# Side-chain replacements in a minibinder against ribosome hibernation promoting factor

The starting design was a helical minibinder of 72 residues, modelled with its first and third helices against strands and neighbouring loops of ribosome hibernation promoting factor from Chloroflexota. All structures and binding outcomes here were computed predictions, not measurements.

Target sequence: MQVIVQGKNVEVSDWLRQYVEKKVGKLNRRLPGIQEARVDLRVQNARDADERNVAQITLRRDGVLLRAEERSADLQTSIDMVLDKMVRQIDRFKGRRARGRVRTPAAEPETEAAEAPAGKIVRTKRFPVTAMTPDEAIDQMELLGHDFFIFFNADQQEINVVYRRQDGNYGLLEPEVV

Starting binder: RSPKERFVDRMARQVFEQLLPFMPRSEAERIAEIVRAEAYREVPAMNEDELLEFMLEKTLKLALEYLRRAAQ

Here is the predicted structure of the unmutated complex.
Amino acid sequence: MQVIVQGKNVEVSDWLRQYVEKKVGKLNRRLPGIQEARVDLRVQNARDADERNVAQITLRRDGVLLRAEERSADLQTSIDMVLDKMVRQIDRFKGRRARGRVRTPAAEPETEAAEAPAGKIVRTKRFPVTAMTPDEAIDQMELLGHDFFIFFNADQQEINVVYRRQDGNYGLLEPEVV
Amino acid sequence: RSPKERFVDRMARQVFEQLLPFMPRSEAERIAEIVRAEAYREVPAMNEDELLEFMLEKTLKLALEYLRRAAQ
Repeated sequence: MQVIVQGKNVEVSDWLRQYVEKKVGKLNRRLPGIQEARVDLRVQNARDADERNVAQITLRRDGVLLRAEERSADLQTSIDMVLDKMVRQIDRFKGRRARGRVRTPAAEPETEAAEAPAGKIVRTKRFPVTAMTPDEAIDQMELLGHDFFIFFNADQQEINVVYRRQDGNYGLLEPEVV
Repeated sequence: RSPKERFVDRMARQVFEQLLPFMPRSEAERIAEIVRAEAYREVPAMNEDELLEFMLEKTLKLALEYLRRAAQ
């Protein structure tokens, strides 16, 4: 599991980084197979002091993202609160996979393209893909800030694509198997 | 590069990223590059909406061909 800690208007000291990494590392026990945990810490202007310290966690696991955010008057408190919220979202995610509803945030690309292999496929990876409806896919597309979203359609039992049209409506591509 | 060619480049990057949950990185990269190259040839004849639909249709075709072959 890769842990990325970033601060905006916040100095991320070695102690704070280690605190976050220790706490976030425990999430891997709750949901095995987390590939990346991104922790964004910021201080913002707000009228209420309880809104000034923001902590956000984004977990990535095989194309599924879970995101939680909390705010408080103290950054360490916000970190602890967002971790508790993330645990609840993990538990909800684990209980919901039979229902087929999952939000998928933007995946970060690999750093660079590898040289294309010459020859045959020598390894195949099989992985679970959570099905969703076209309406859920539209929600994911908008949340991720993408122009389209490739998903497994629960109703069609096939890969579909939704995309945003220039007129503000959406299109759906449903392949016909022949 | 022209504005339409930059659009194609951006869409091809999203194709690559969004295929990663479904297939190995090398296959996602191969499909994205094929789709990008074919869309480039259509730039003179298509607007951005048409280019996007073209790219997405080709992406689905190639992805389904790979996934069906790999299912054996």

On the binder's first helix, Met11, Gln14, Val15 and Gln18 gathered around the target's Phe148, while Leu19 and Phe22 lay against its Ile150. On the third helix, Leu52, Leu56, Leu60 and Leu64 covered a largely nonpolar stretch running from the target's Phe148 to Pro175. Each variant was compared with the parent sequence, meaning the best design up to that point.

## Met11→Ala and Leu56→Tyr

Relative to the parent sequence, Met11→Ala with Leu56→Tyr greatly weakened the predicted association. Met11 had rested on the target's Asp147 and Phe148, and Leu56 on its Phe148, Val161, Tyr163 and Leu173. The variant had no reliable placement, and this pairing alone could not show which replacement was responsible.

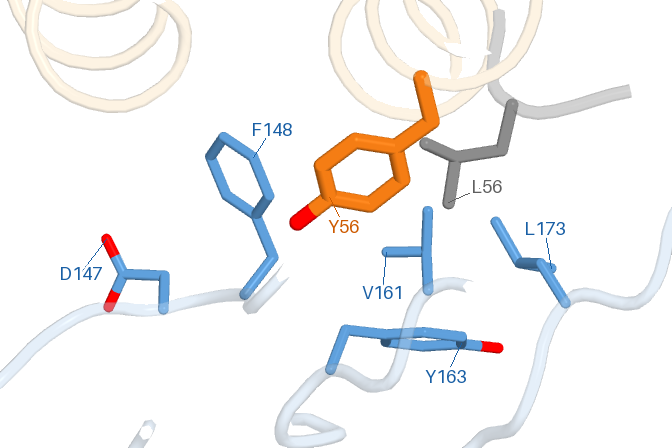
Leu56→Tyr near the target's Phe148, Val161, Tyr163 and Leu173, with the old side chain gray, the new one orange and target residues blue. Only one of the repeated predictions is pictured each time, with dashes for its possible hydrogen bonds; the text follows the consensus of the predictions, so the two can differ.

## Leu56→Pro

According to the prediction, the Leu56→Pro variant bound worse than the parent sequence. Proline still met the target's Phe148 and Val161 but no longer reached Tyr163 or Leu173. The binder shifted, and its Leu52 left Phe148. Proline is short and disrupts helical hydrogen bonding, which probably outweighed gains such as a salt bridge from the binder's Arg10 to the target's Asp147.

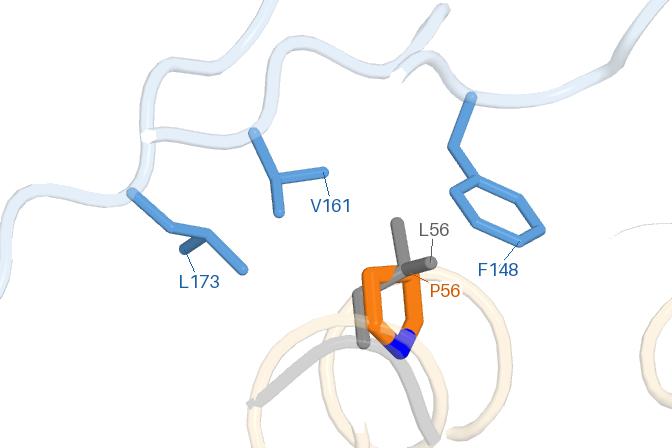
Leu56→Pro beside the target's Phe148, Val161 and Leu173, with the old binder laid onto the new pose.

## Leu56→Tyr

The binder was changed by Leu56→Tyr alone, and severe impairment of binding was predicted. Again no dependable complex emerged, so this replacement was damaging even with Met11 intact. The rigid ring and its hydroxyl probably could not fit the nonpolar space that leucine had filled.

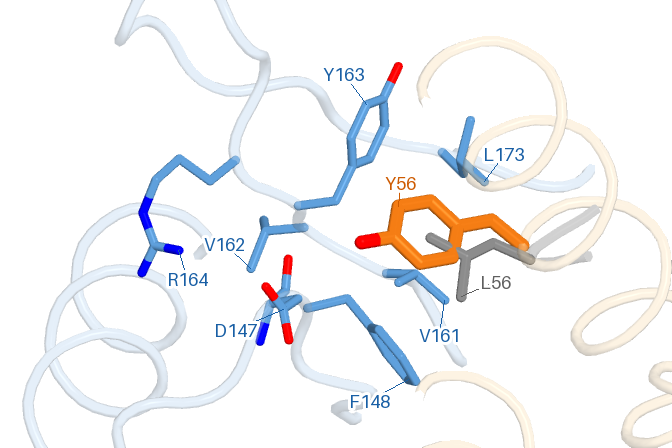
Leu56→Tyr laid onto the earlier pose, among target residues including Phe148, Val161, Tyr163 and Leu173.

## Leu56→Trp

The Leu56→Trp variant, modelled with the target, seemed a far weaker binder. Leucine's snug packing gave way to an unresolved binding position. Together with proline and tyrosine, this suggested that hydrophobic character was not enough and that the site required a particular size and shape.

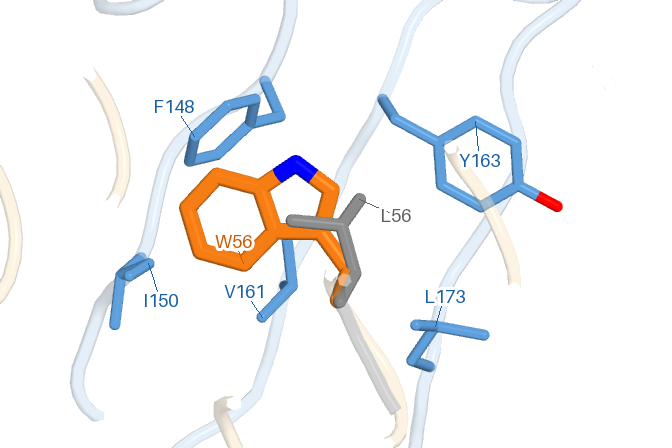
Leu56→Trp laid onto the earlier pose, near the target's Phe148, Ile150, Val161, Tyr163 and Leu173.

## Pro21→Asn

With Pro21→Asn, predicted binding was tighter, and the variant became the parent sequence. Pro21, in the first helix, had only grazed the target's Phe127 and Val129, and asparagine similarly brushed Asp62, Gly63 and Phe127. The binder moved, with Leu64 taking over from Leu67 against the target's Ile159. These contacts offered no clear explanation, although removing proline may have let the helix settle differently.

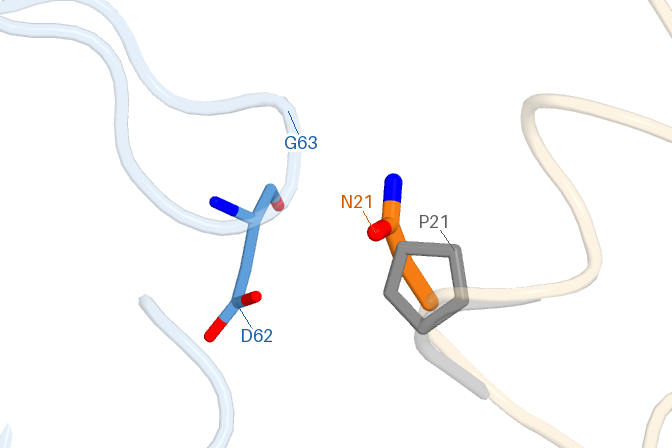
Pro21→Asn near the target's Asp62 and Gly63, with the old binder laid onto the new pose.

## Gln18→Met and Asp49→Thr

According to the prediction, Gln18→Met with Asp49→Thr made the binder worse at holding the target. Gln18 had hydrogen-bonded to the target's His146 and to the backbone of Phe148 and Ile150. Methionine preserved the packing but lost those bonds. On the third helix, Thr49 hydrogen-bonded to the target's Gln166, where aspartate had simply packed. Losing glutamine's amide was a plausible cause, but neither replacement was tested alone.

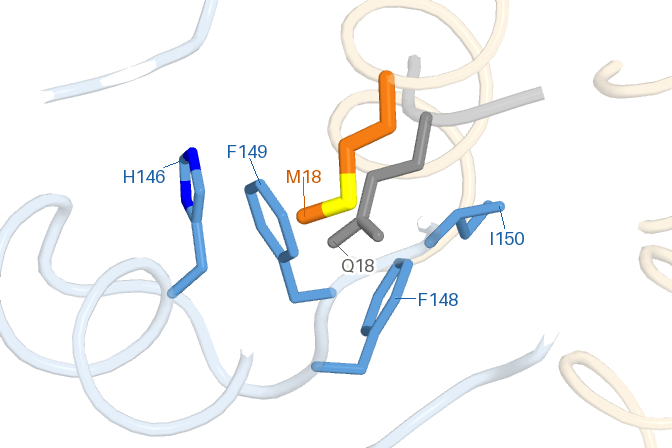
Gln18→Met beside the target's His146, Phe148, Phe149 and Ile150.

## Leu60→Tyr and Leu64→Pro

Relative to the parent sequence, Leu60→Tyr with Leu64→Pro sharply weakened the computed association. Leu60 had covered the target's Ile159, Asn160, Val161 and Leu173, and Leu64 its Glu158, Ile159 and Pro175. The variant could not be placed with confidence. Crowding by tyrosine, helix distortion by proline, or both could have been responsible.

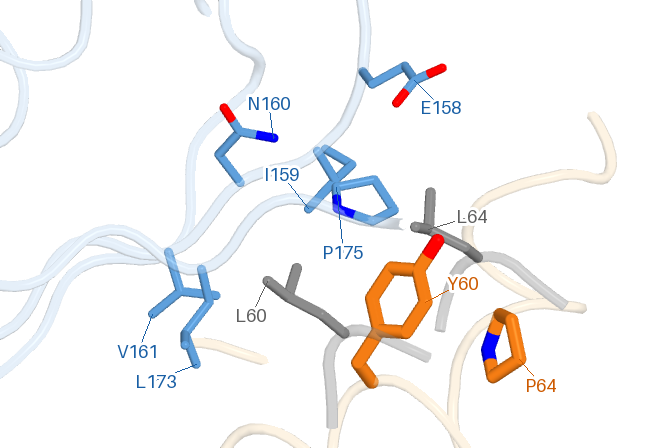
Leu60→Tyr and Leu64→Pro near the target's Ile159, Val161, Leu173 and Pro175.

## Glu57→Asp

The Glu57→Asp variant was predicted to bind about as well as the parent sequence, which was retained. Glutamate, on the third helix, had leaned on the target's Leu173, which the shorter aspartate scarcely reached. Elsewhere, the binder's Gln18 lost the target's His146, while Pro24 gained Phe127 and Leu67 regained Ile159. The lost contacts were apparently minor or offset.

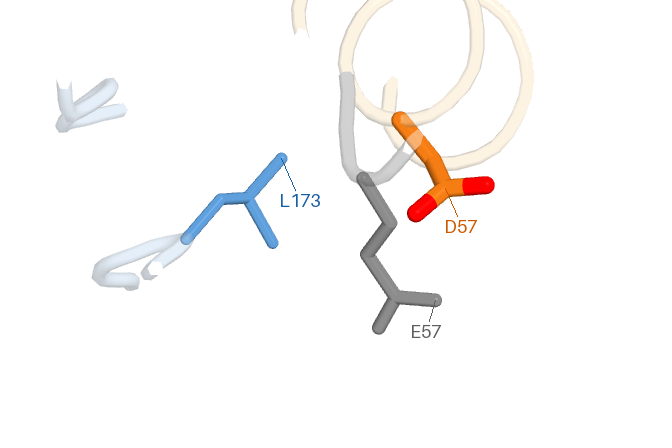
Glu57→Asp beside the target's Leu173.

## Leu67→Phe

The binder was changed by Leu67→Phe, and impaired binding was predicted. Late in the third helix, phenylalanine packed against the target's Ile159, which leucine had only skimmed. The binder's Gln18 lost His146, but that had also happened without penalty with Glu57→Asp. The contacts therefore left the decline unexplained.

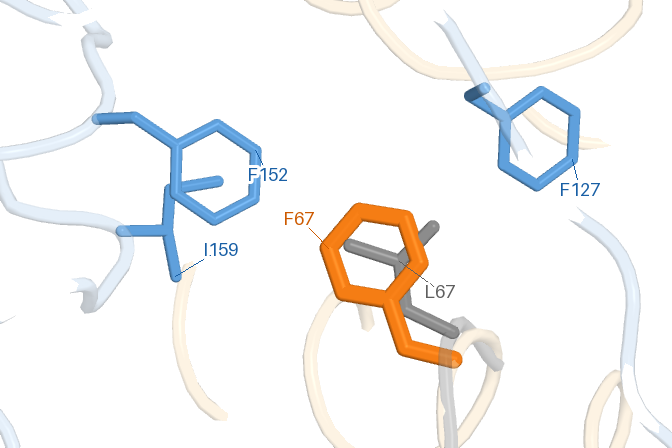
Leu67→Phe near the target's Phe127, Phe152 and Ile159, with the old binder laid onto the new pose.

## Leu52→Val

Modelled in the complex, the Leu52→Val variant appeared to be a weaker binder. Leucine had spanned the target's Phe148 and Tyr163, whereas valine reached only Tyr163. The binder shifted, and its Arg10 formed a salt bridge with the target's Asp147, which apparently did not make up for the lost nonpolar packing.

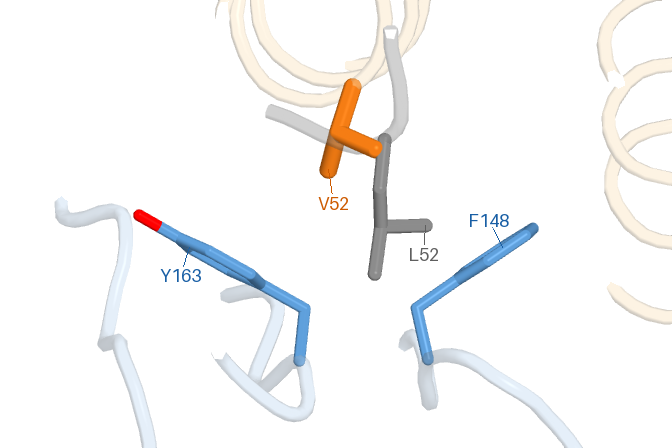
Leu52→Val beside the target's Phe148 and Tyr163.

## Leu52→Tyr

With Leu52→Tyr, the modelled binding was looser than that of the parent sequence. Tyrosine stayed on the target's Tyr163 and hydrogen-bonded to the backbone of Asp147, but it too lost Phe148. The binder's Met11 also left Asp147, and hydrogen bonds from Gln14 to Asp147 and from Gln18 to His146 were lost. Both replacements at position 52 thus pointed to the value of packing on Phe148.

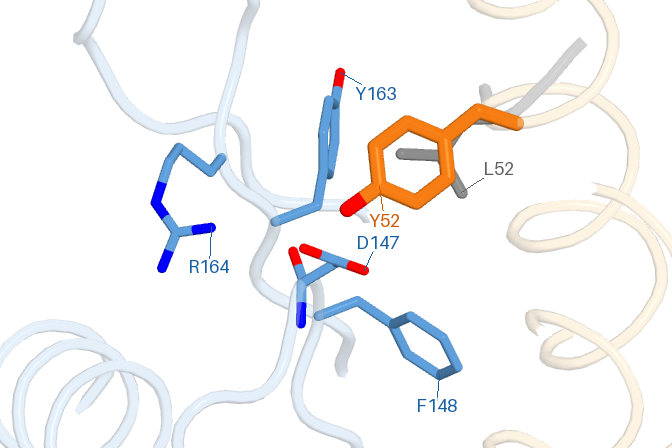
Leu52→Tyr among the target's Asp147, Phe148, Tyr163 and Arg164.

## Glu53→Asp and Gln72→Val

According to the prediction, Glu53→Asp with Gln72→Val loosened the binder's hold. Glu53, on the third helix, had packed against and hydrogen-bonded to the target's Tyr163 and formed a salt bridge with Arg165. Aspartate kept the charge but made only faint contact with Tyr163, and the binder shifted. At the binder's end, valine lost glutamine's marginal contact with the target's Ile121. The shorter acid seemed the likelier cause, though it was not isolated.

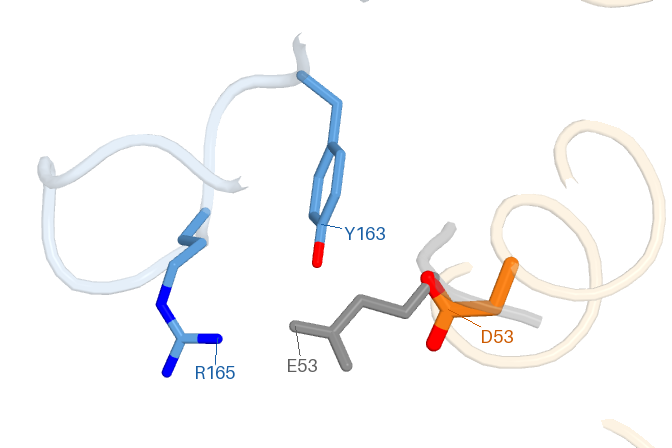
Glu53→Asp beside the target's Tyr163 and Arg165.

## Asp49→Glu

Relative to the parent sequence, Asp49→Glu strengthened the predicted association, and it was carried forward alongside Asn21. Glutamate kept the packing on the target's Gln166 and added a hydrogen bond to its backbone, probably thanks to its extra methylene group. Threonine had also bonded to Gln166, but Gln18→Met had obscured its effect.

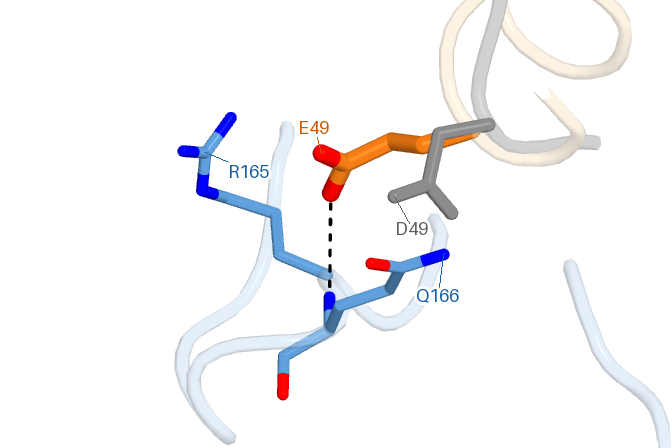
Asp49→Glu beside the target's Arg165 and Gln166.

## Glu57→Arg and Leu64→Met

The variant with Glu57→Arg and Leu64→Met was predicted to bind better and became the parent sequence. Arginine packed on the target's Leu173, which glutamate only grazed in the preceding model. Methionine kept Ile159 and Pro175 but released Glu158. The binder shifted, bringing its Leu60 against the target's Glu174. Long, flexible side chains may have suited this edge, but neither replacement could be credited separately.

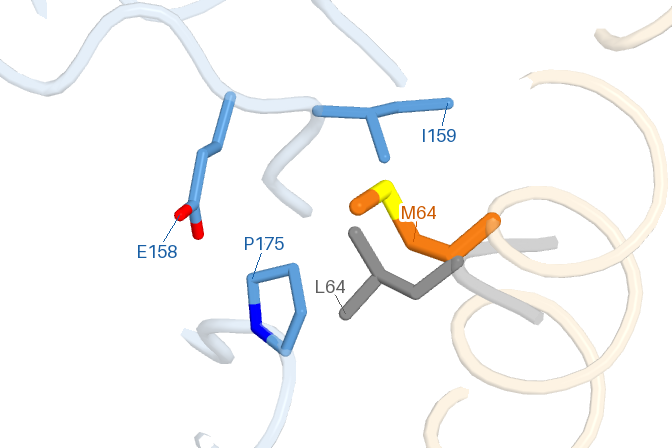
Leu64→Met beside the target's Glu158, Ile159 and Pro175.

## Leu56→Trp and Arg57→Phe

The binder was changed by Leu56→Trp and Arg57→Phe, and the computed result was much poorer binding. Leu56 had filled the central patch and Arg57 had lain on the target's Leu173, but the variant found no credible placement. Tryptophan alone had already had that effect, so little could be learned about phenylalanine.

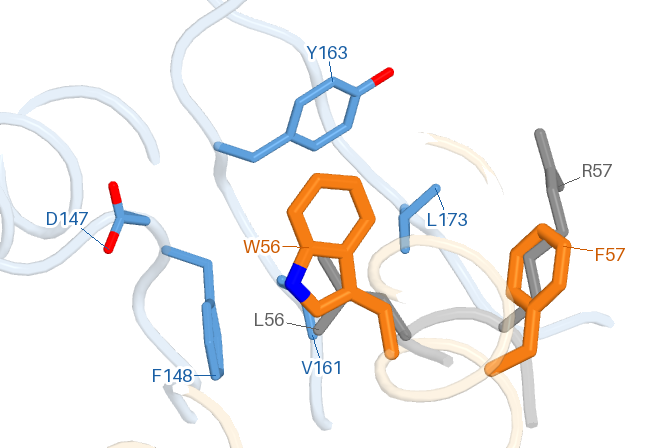
Leu56→Trp and Arg57→Phe near the target's Phe148, Val161, Tyr163 and Leu173.

## The final design and the target's preferences

The best design carried Pro21→Asn, Asp49→Glu, Glu57→Arg and Leu64→Met. It was predicted to bind far better than the start, with a confidently modelled interface.

Final binder: RSPKERFVDRMARQVFEQLLNFMPRSEAERIAEIVRAEAYREVPAMNEEELLEFMLRKTLKLAMEYLRRAAQ

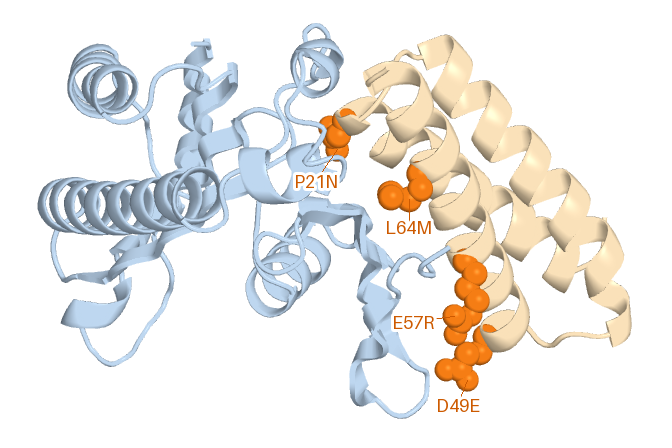
The whole final complex, with the target pale blue, the binder pale orange and side chains that differ from the start as orange spheres.

The predictions favored a nonpolar core of closely fitted side chains: leucine at binder position 56 against the target's Phe148, Val161, Tyr163 and Leu173, and leucine at 52 reaching Phe148. Leu60 and Met11 also packed in the interface, though they were replaced only in pairs, and Val15, Leu19 and Phe22 contributed without being tested.

Around that core, the predictions favored polar groups with enough reach, notably glutamate at 49 for the backbone of the target's Gln166. Less directly, they supported glutamate at 53 for Tyr163 and Arg165, and glutamine at 18 for the backbone of Phe148 and Ile150. They preferred asparagine to proline at 21, and arginine at 57 together with methionine at 64. They disfavored proline or bulky aromatics at 56, valine or tyrosine at 52, phenylalanine at 67, and tyrosine at 60 combined with proline at 64.